Scientist: The target is the lead, cadmium, zinc and mercury transporting ATPase from Cystobacterineae: MEISVTSKGFEPASVTVKAGHTVRLVITRKTDRTCAKEIILDDLGINQPLPLDTPVTLEFTPSESGTLRYACAMDHIGGIVTIQ

The starting binder is a nanobody, numbered sequentially like the target: EVQLVESGGGLVQPGGSLRLSCAASGRTDSIYFLAWFRQAPGQEREFVAGISLRLGITLYADSVRGRFTNSRDNSKNTLYLQMNSLRAEDTAVYYCAAGEARKGRKMFSPGSYDYWGQGTLVTVSS

Co-folded model of the target and the binder:
């Protein structure tokens, strides 16, 4: 599962995964013109730096359905992981 | 207000397995994070594995990913840590920790946890 930070924000801004399955997010910041120099997942207590052009991997296994938001620190751009 | 009791530690050979248990009791309705930390002699406590309870999302330290599995029994407020392929560097006292409210708290940081168990010793030695 790949996510890019571009001038348009997080791409994709919506992903769907199944509960009970390991999710691997590979996030790459492609631009310096963004608030998303780190990715924030507050429900997990994670603030992960995103160095330019450097893939960063977040891996987790959700056991409950719901939604998990990811965003920049200013919450101006973001996306949602939907867990079914 | 919250009590945490670890069990399951012991002596095991390299390559072996152990399962740790952490039973949580008391006023657990405000607990948001449950985690395992470990501390080897002369070292600071380090994050091993944790769970964010709302979505049941488990995270692991890189050093244990693929070898340790976190799980819990929702009906019993019990967190389990299945430890496989154990190595000498896994030798430590393992602590269960619980944290309230997630505002500004970090799952990987011991300072984000309000309640701690007494610890259970795991020794990996041939």
């Amino acid at each position: 599962m790949e996510i890019s930070v571009t001038s348009k924000g997080f791409e994709p801004a919506s992903v769907t995964v199944k509960a009970g399955h390991t999710v691997r997010l590979v996030i790459t910041r492609k631009t310096d013109r963004t608030c998303a120099k780190e990715i924030i997942l507050d429900d997990l207590g994670i603030n992960q730096p995103l160095p330019l052009d450097t893939p960063v991997t977040l891996e987790f296994t959700p056991s409950e359905s719901g939604t998990l938001r990811y965003a920049c620190a200013m919450d101006h751009i973001g996306g949602i992981v939907t867990i079914q | 207000e919250v009590q945490l009791v670890e069990s399951g530690g012991g002596l095991v050979q390299p390559g072996g397995s152990l399962r740790l248990s952490c039973a949580a009791s008391g006023r657990t309705d405000s607990i948001y994070f449950l985690a395992w930390f470990r501390q080897a002699p002369g070292q600071e406590r380090e994050f091993v594995a944790g769970i964010s309870l709302r979505l049941g999302i488990t995270l692991y330290a890189d050093s244990v990913r693929g070898r340790f599995t976190n799980s819990r029994d929702n009906s019993k407020n019990t967190l389990y840590l299945q430890m496989n392929s154990l190595r000498a560097e896994d030798t430590a006292v393992y602590y269960c920790a619980a944290g309230e409210a997630r505002k500004g708290r970090k799952m990987f940081s011991p300072g984000s946890y309000d309640y701690w168990g007494q610890g259970t010793l795991v020794t990996v030695s041939s």

Colleague: All structures and binding changes here are computed predictions, not laboratory measurements.

Scientist: The binder's M107, in CDR3, makes a backbone-to-backbone hydrogen bond with target G45. Would M107R be a step backward?

Colleague: Yes, predicted binding worsens, so methionine stays. Arginine rests against G45 without that bond, and binder Y32 and S52 lose hydrogen bonds to target D43. The swap may shift how the nanobody sits.

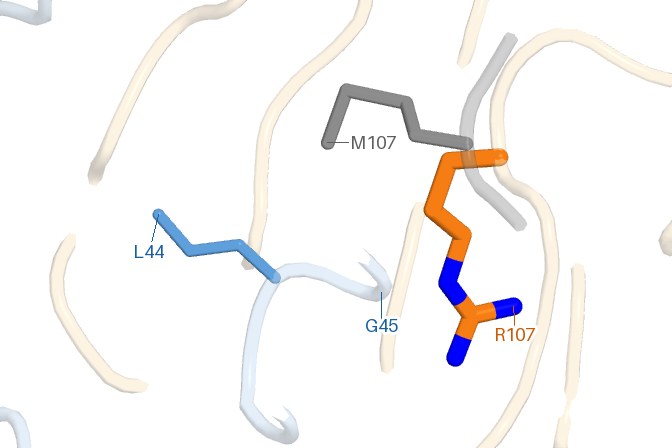
M107R beside target L44 and G45, with the old side chain gray, the new one orange and target residues blue. In every panel, a dashed line is a polar contact in that particular model; the text counts only contacts that most of the models share.

Scientist: Binder A101, also in CDR3, has no lasting contact with the target. Good or bad for binding: A101P?

Colleague: Neither, by the prediction, and the swap is not kept. Proline makes no lasting contact either, and the loop seems to tolerate its stiffer backbone.

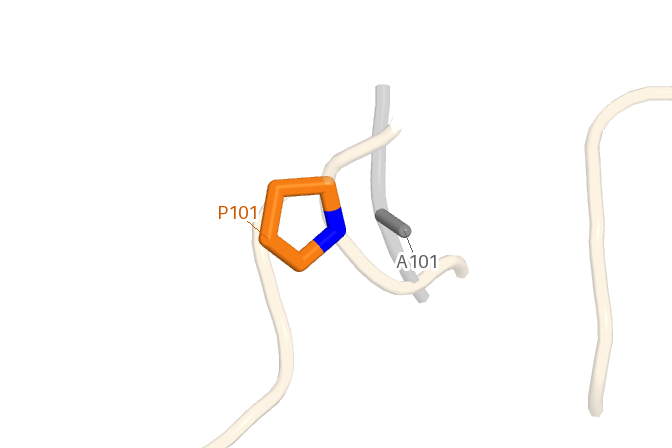
A101P, with no target residue near enough to be drawn.

Scientist: In CDR2, binder L55 pairs its backbone with target S63 and E64, and lies against G66, L68 and I83. Is the L55A mutant going to bind worse?

Colleague: Yes, it is predicted to be far worse, and leucine stays. No reliable pose emerges, so I can't describe new contacts. Alanine is probably too small to cover the hydrophobic patch around target L68 and I83.

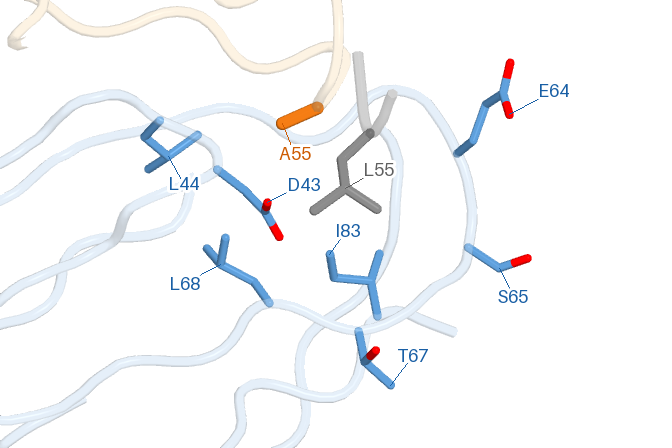
L55A with target D43, L44, E64, S65, T67, L68 and I83.

Scientist: Binder R105 in CDR3 only grazes target G45. How would you classify the effect of R105F on affinity: enhancing, neutral or detrimental?

Colleague: Enhancing, as modelled, and this becomes the running best. Phenylalanine only brushes target G45 and I46. Elsewhere, binder F33 gains contact with target D43 and binder I57 with target L68, while binder L55 trades target L68 and I83 for E64. An uncharged ring may suit this surface better, though its own contacts explain little.

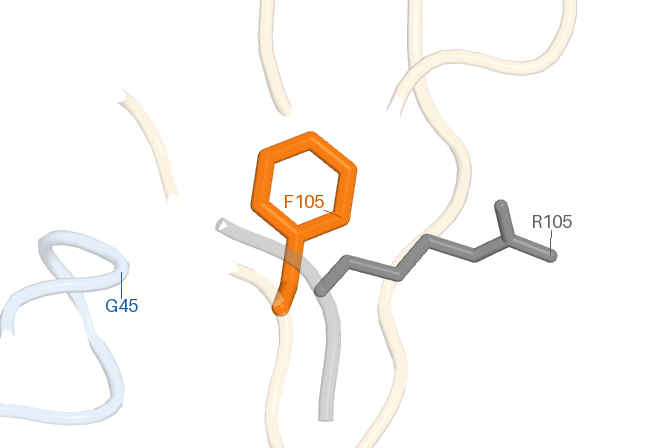
R105F next to target G45.

Scientist: Binder F33, in CDR1, now lies across target D43, L44 and G45, where a helix gives way to a strand. Would F33P be a step backward?

Colleague: Yes, computed binding weakens, so F33 stays. Proline has no stable contact, and binder Y32 and S52 lose hydrogen bonds to target D43. Losing the broad ring is a likely cause, perhaps along with backbone strain.

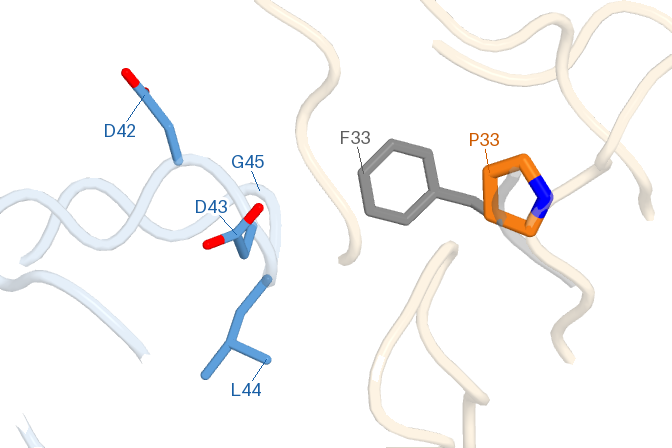
F33P with target D42, D43, L44 and G45.

Scientist: Leucine would put a flexible hydrophobic group in place of that same ring. Is F33L good or bad for binding?

Colleague: Bad, in the prediction, and it is dropped. Leucine also fails to stay in touch with the target. Since both replacements lose the contact, the ring's reach and flat face probably matter more than hydrophobicity alone.

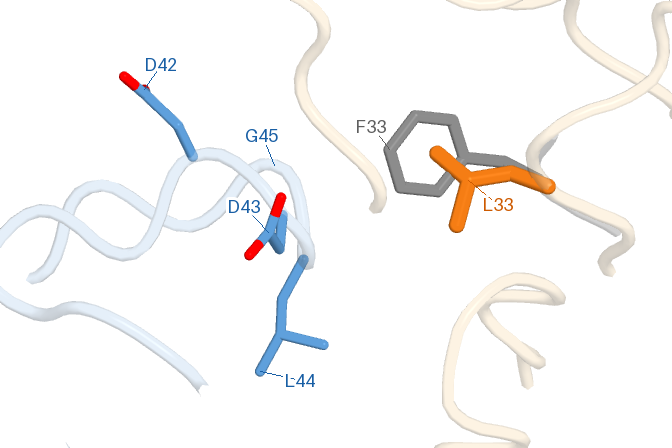
F33L with target D42, D43, L44 and G45.

Scientist: In the binder's CDR3, M107 touches target L44 and G45 and bonds to the G45 backbone, F108 skims target I46, and S112 has no regular contact. Will M107R/F108R/S112A bind worse?

Colleague: Yes, far worse by the prediction, so none is kept. R107 retains the bond and packing at G45 but not the L44 contact, while R108 and A112 make no lasting contact. Replacing neighbouring hydrophobic residues with positive charges may unsettle the loop, but no single swap can be blamed.

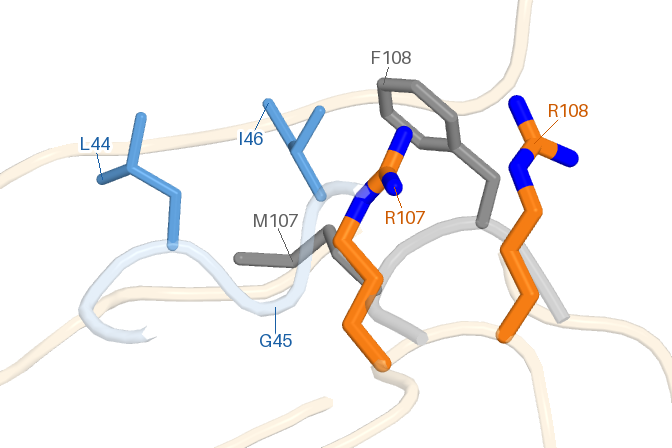
M107R and F108R near target L44, G45 and I46.

Scientist: Binder I31 in CDR1 and A101 have no steady partners, while M107 still meets target L44 and G45. Is I31T/A101P/M107R enhancing, neutral or detrimental?

Colleague: Enhancing for predicted affinity, and all three join R105F in the running best. T31 stays out of contact, P101 now leans on target D43, and R107 keeps the backbone pairing with G45 while adding a side-chain hydrogen bond to that backbone. Binder R72 and K76 form salt bridges with target E64, though binder Y32 and F33 lose some contacts. M107R alone is unfavorable in the starting design, so its effect seems to depend on its surroundings. The credit can't be divided.

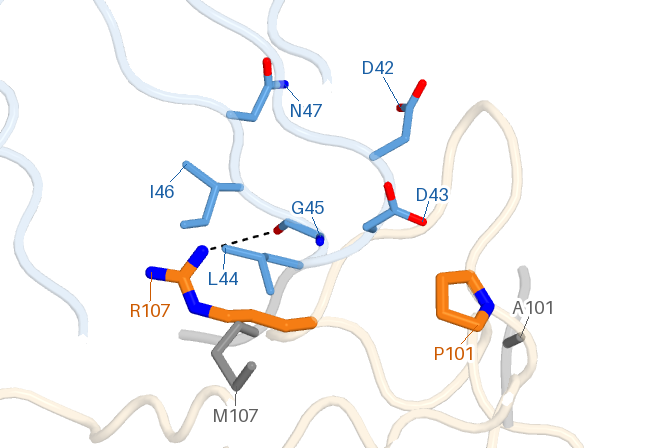
M107R and A101P along the target stretch from D42 to N47.

Scientist: Binder G56, in CDR2, hydrogen bonds through its backbone to target S63. Would G56T be a step backward?

Colleague: Yes, modelled binding worsens, and glycine stays. Threonine keeps that bonding, touches target S63 and E64, and hydrogen bonds to E64. However, binder L55 loses target G66, and binder R72 loses its bridge to E64. A side chain here may nudge the loop out of position.

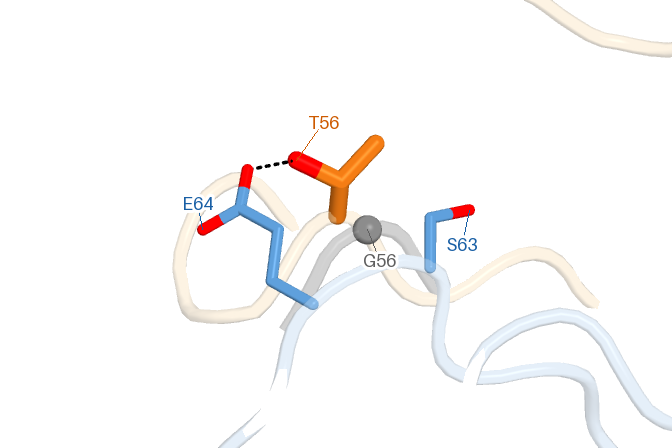
G56T beside target S63 and E64.

Scientist: Binder L55 currently nestles against target G66 and L68, with its backbone bonded to S63 and E64. Good or bad: L55N?

Colleague: Very bad for predicted binding, so it is discarded. The mutant can't be placed on the target with confidence. Asparagine is close to leucine in size but polar, so together with alanine it suggests that this position needs both bulk and hydrophobicity.

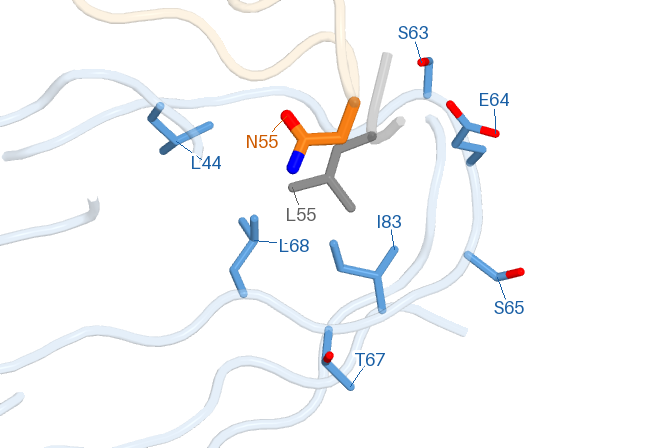
L55N with target L44, S63, E64, S65, T67, L68 and I83.

Scientist: Binder G56 bonds to target S63, binder P101 touches target D43, and binder R107 bonds to target G45. Is G56S/P101T/R107L going to bind worse?

Colleague: Yes, it is expected to, and the running best stands. Serine adds a hydrogen bond to target E64, but the salt bridges to E64 from binder R72 and K76 disappear. T101 loses D43, and L107 keeps the backbone pairing without arginine's extra bond. Any of these losses could contribute.

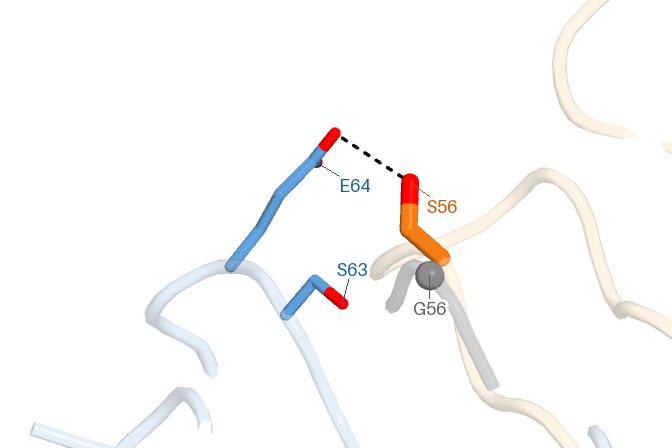
G56S beside target S63 and E64.

Scientist: In the running best, binder F105 sits against target L44 and G45. How do you classify F105K?

Colleague: Strongly detrimental to computed affinity, so phenylalanine stays. Lysine only grazes target D42. Binder R107 also loses its side-chain bond to G45, and binder K76 its bridge to target E64. Nonpolar packing seems more useful here than positive charge, despite the acidic residues nearby.

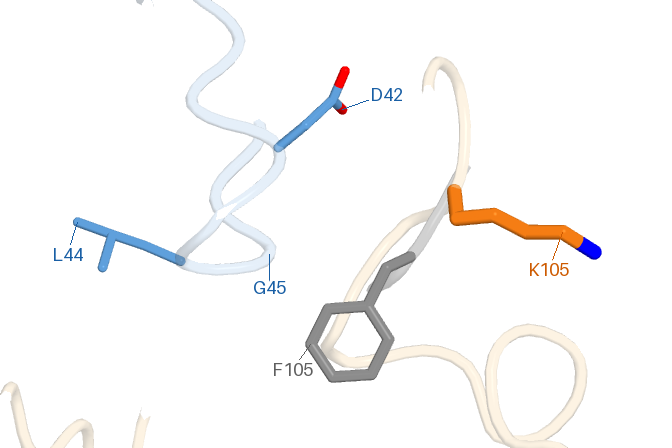
F105K with target D42, L44 and G45.

Scientist: Binder L59 in CDR2 contacts target L44 and I46. In CDR3, P101 meets target D43 and R102 just reaches target D42. Would L59I/P101A/R102Y be a step backward?

Colleague: Yes, a large one in predicted binding, and it is not kept. I59 holds L44 but loses I46, A101 still meets D43, and Y102 only skims D42. Isoleucine branches closer to the backbone and may fit less well, but this mutant doesn't isolate that swap.

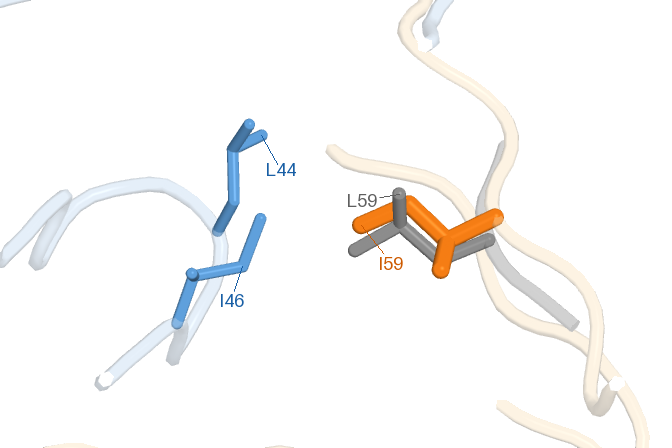
L59I with target L44 and I46.

Scientist: What about changing only the binder's proline against target D43? Is P101A good or bad?

Colleague: Neither: predicted binding is about the same, and proline stays. Alanine touches D43 too, so the ring appears dispensable. That points to L59I, R102Y or the combination as the trouble in the previous mutant.

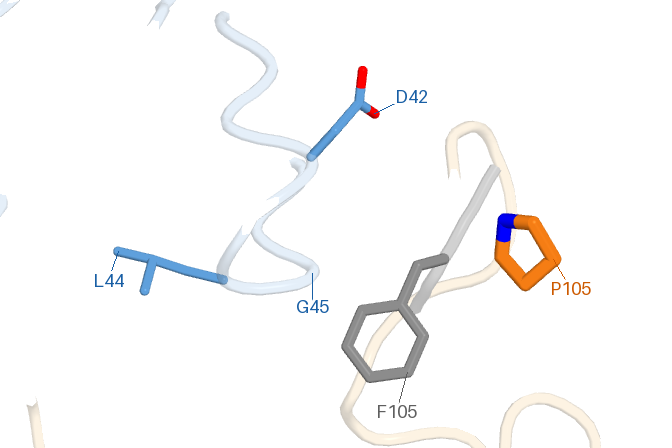
F105P laid onto the earlier design's pose, with target D42, L44 and G45.

Scientist: Separately, there is F105P, which comes just before P101A and starts from the same running best. It removes the binder's ring from target L44 and G45. Will it bind worse?

Colleague: Yes, far worse as predicted, with no dependable pose. Proline probably sacrifices the aromatic packing, as lysine does, and may also bend CDR3. With neither F105P nor P101A adopted, the binder carries F105 and P101 forward.

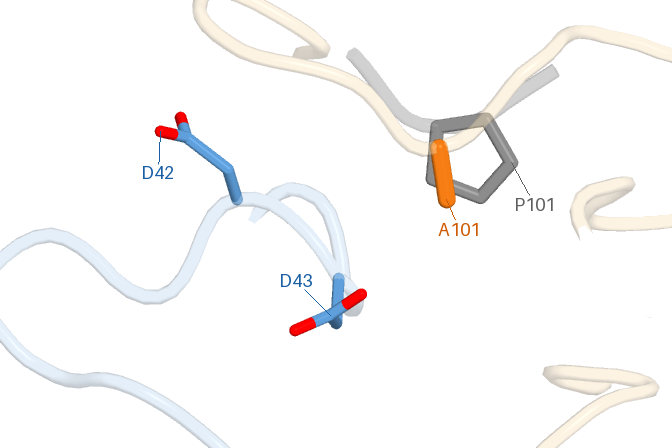
P101A near target D42 and D43.

Scientist: Binder S52, in CDR2, now has only glancing contact with target D43 and L44. Is S52N enhancing, neutral or detrimental?

Colleague: Enhancing, according to the prediction, and it joins the running best. Asparagine hydrogen bonds to the backbone of D43. Its longer side chain probably spans a gap that serine no longer bridges in this design.

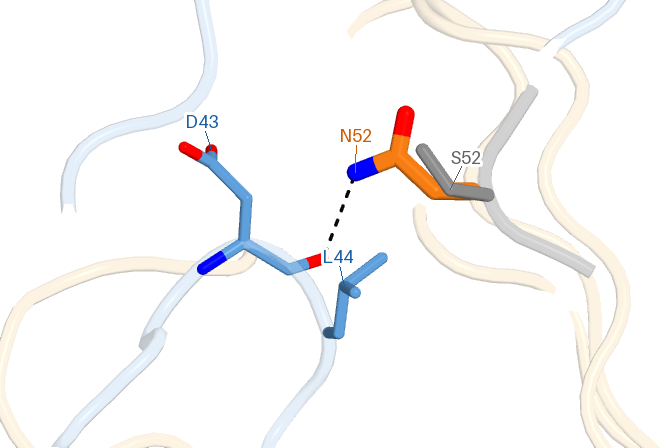
S52N beside target D43 and L44.

Scientist: Binder D114, in CDR3, has no consistent target contact. Would D114A be a step backward?

Colleague: No, more like standing still in predicted binding, so aspartate remains. Alanine doesn't engage the target either, which suggests that this charge matters little to the interface.

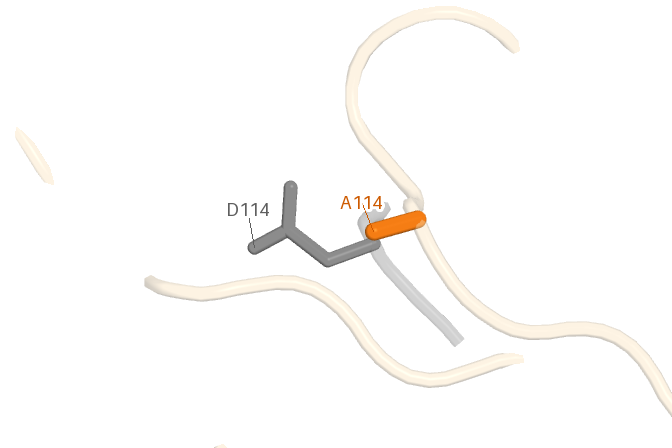
D114A, with no target residue near enough to be drawn.

Scientist: Binder P101 still rests on target D43. Good or bad for binding: P101D?

Colleague: Very bad, as computed, and proline stays. Aspartate still touches D43, but that brings two negative charges together. Repulsion is the likely cause, since uncharged alanine is tolerated in the same place.

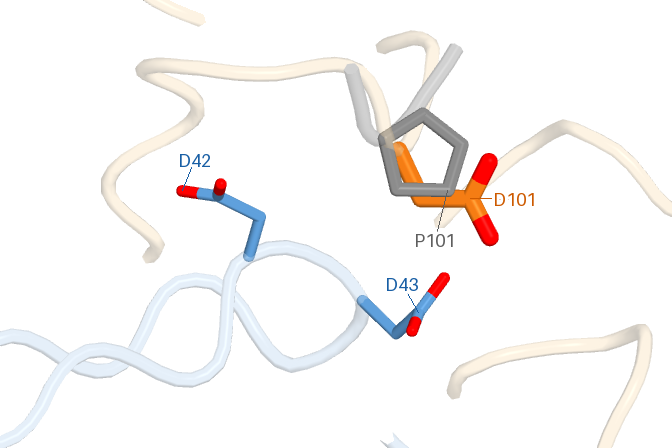
P101D near target D42 and D43.

Scientist: Binder G56 has its backbone bonded to target S63, next to the acidic E64. Is G56K going to bind worse?

Colleague: Yes, far worse in the prediction, so glycine stays. Lysine keeps the S63 bonding and forms a salt bridge with E64. But binder L55 loses its backbone bond to E64 and its contact with target G66, and binder R54 loses its bond to the backbone of target T67. As with threonine, and possibly serine, a new contact with E64 seems to come at the expense of the surrounding fit.

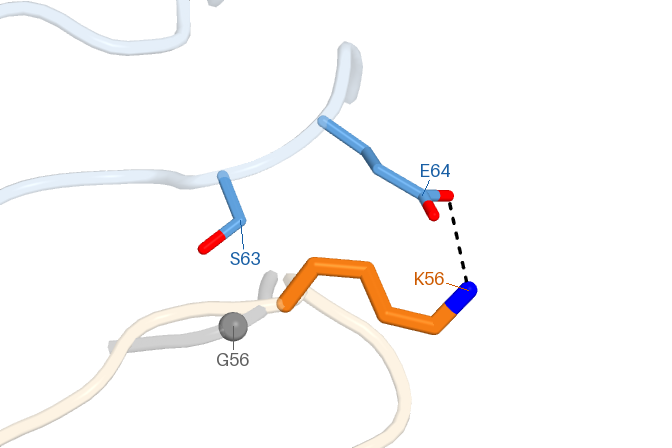
G56K beside target S63 and E64.

Scientist: Which design is best overall?

Colleague: The I31T/S52N/A101P/R105F/M107R mutant, which has a confidently modelled interface and is predicted to bind far better than the start: EVQLVESGGGLVQPGGSLRLSCAASGRTDSTYFLAWFRQAPGQEREFVAGINLRLGITLYADSVRGRFTNSRDNSKNTLYLQMNSLRAEDTAVYYCAAGEPRKGFKRFSPGSYDYWGQGTLVTVSS

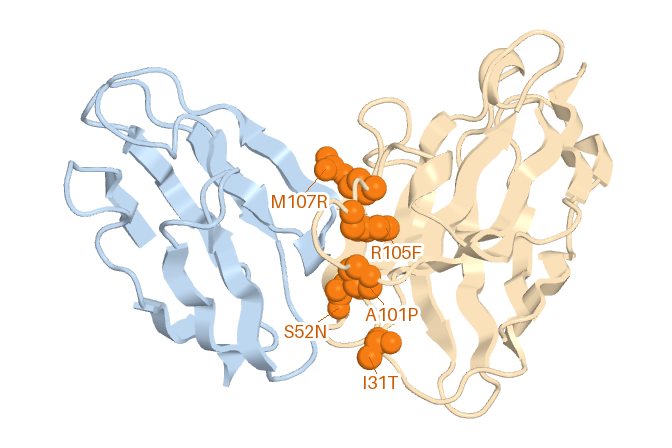
The whole final complex, with the target pale blue, the binder pale orange and the side chains that differ from the start as orange spheres.

Scientist: So what does this target want from a binder?

Colleague: The predictions favor a CDR2 that pairs its backbone with the target loop at S63 and E64, using a bulky hydrophobic leucine at binder position 55 and glycine at 56. Binder L55 covers target G66, L68 and I83, while binder I57 and L59 between them cover target L44, I46, F60 and P62. At target D43, binder N52 bonds to the backbone and binder R54 supplies a salt bridge.

Around target L44 and G45, they favor aromatic rings at binder positions 33 and 105 and a backbone bond from 107, where arginine is favorable in only one of the combinations tried. Binder position 101 suits a small uncharged residue, either proline or alanine.

They argue against shrinking binder L55 or making it polar, removing either ring, putting an acid at 101, or adding a side chain at 56, even one that gains a hydrogen bond or salt bridge.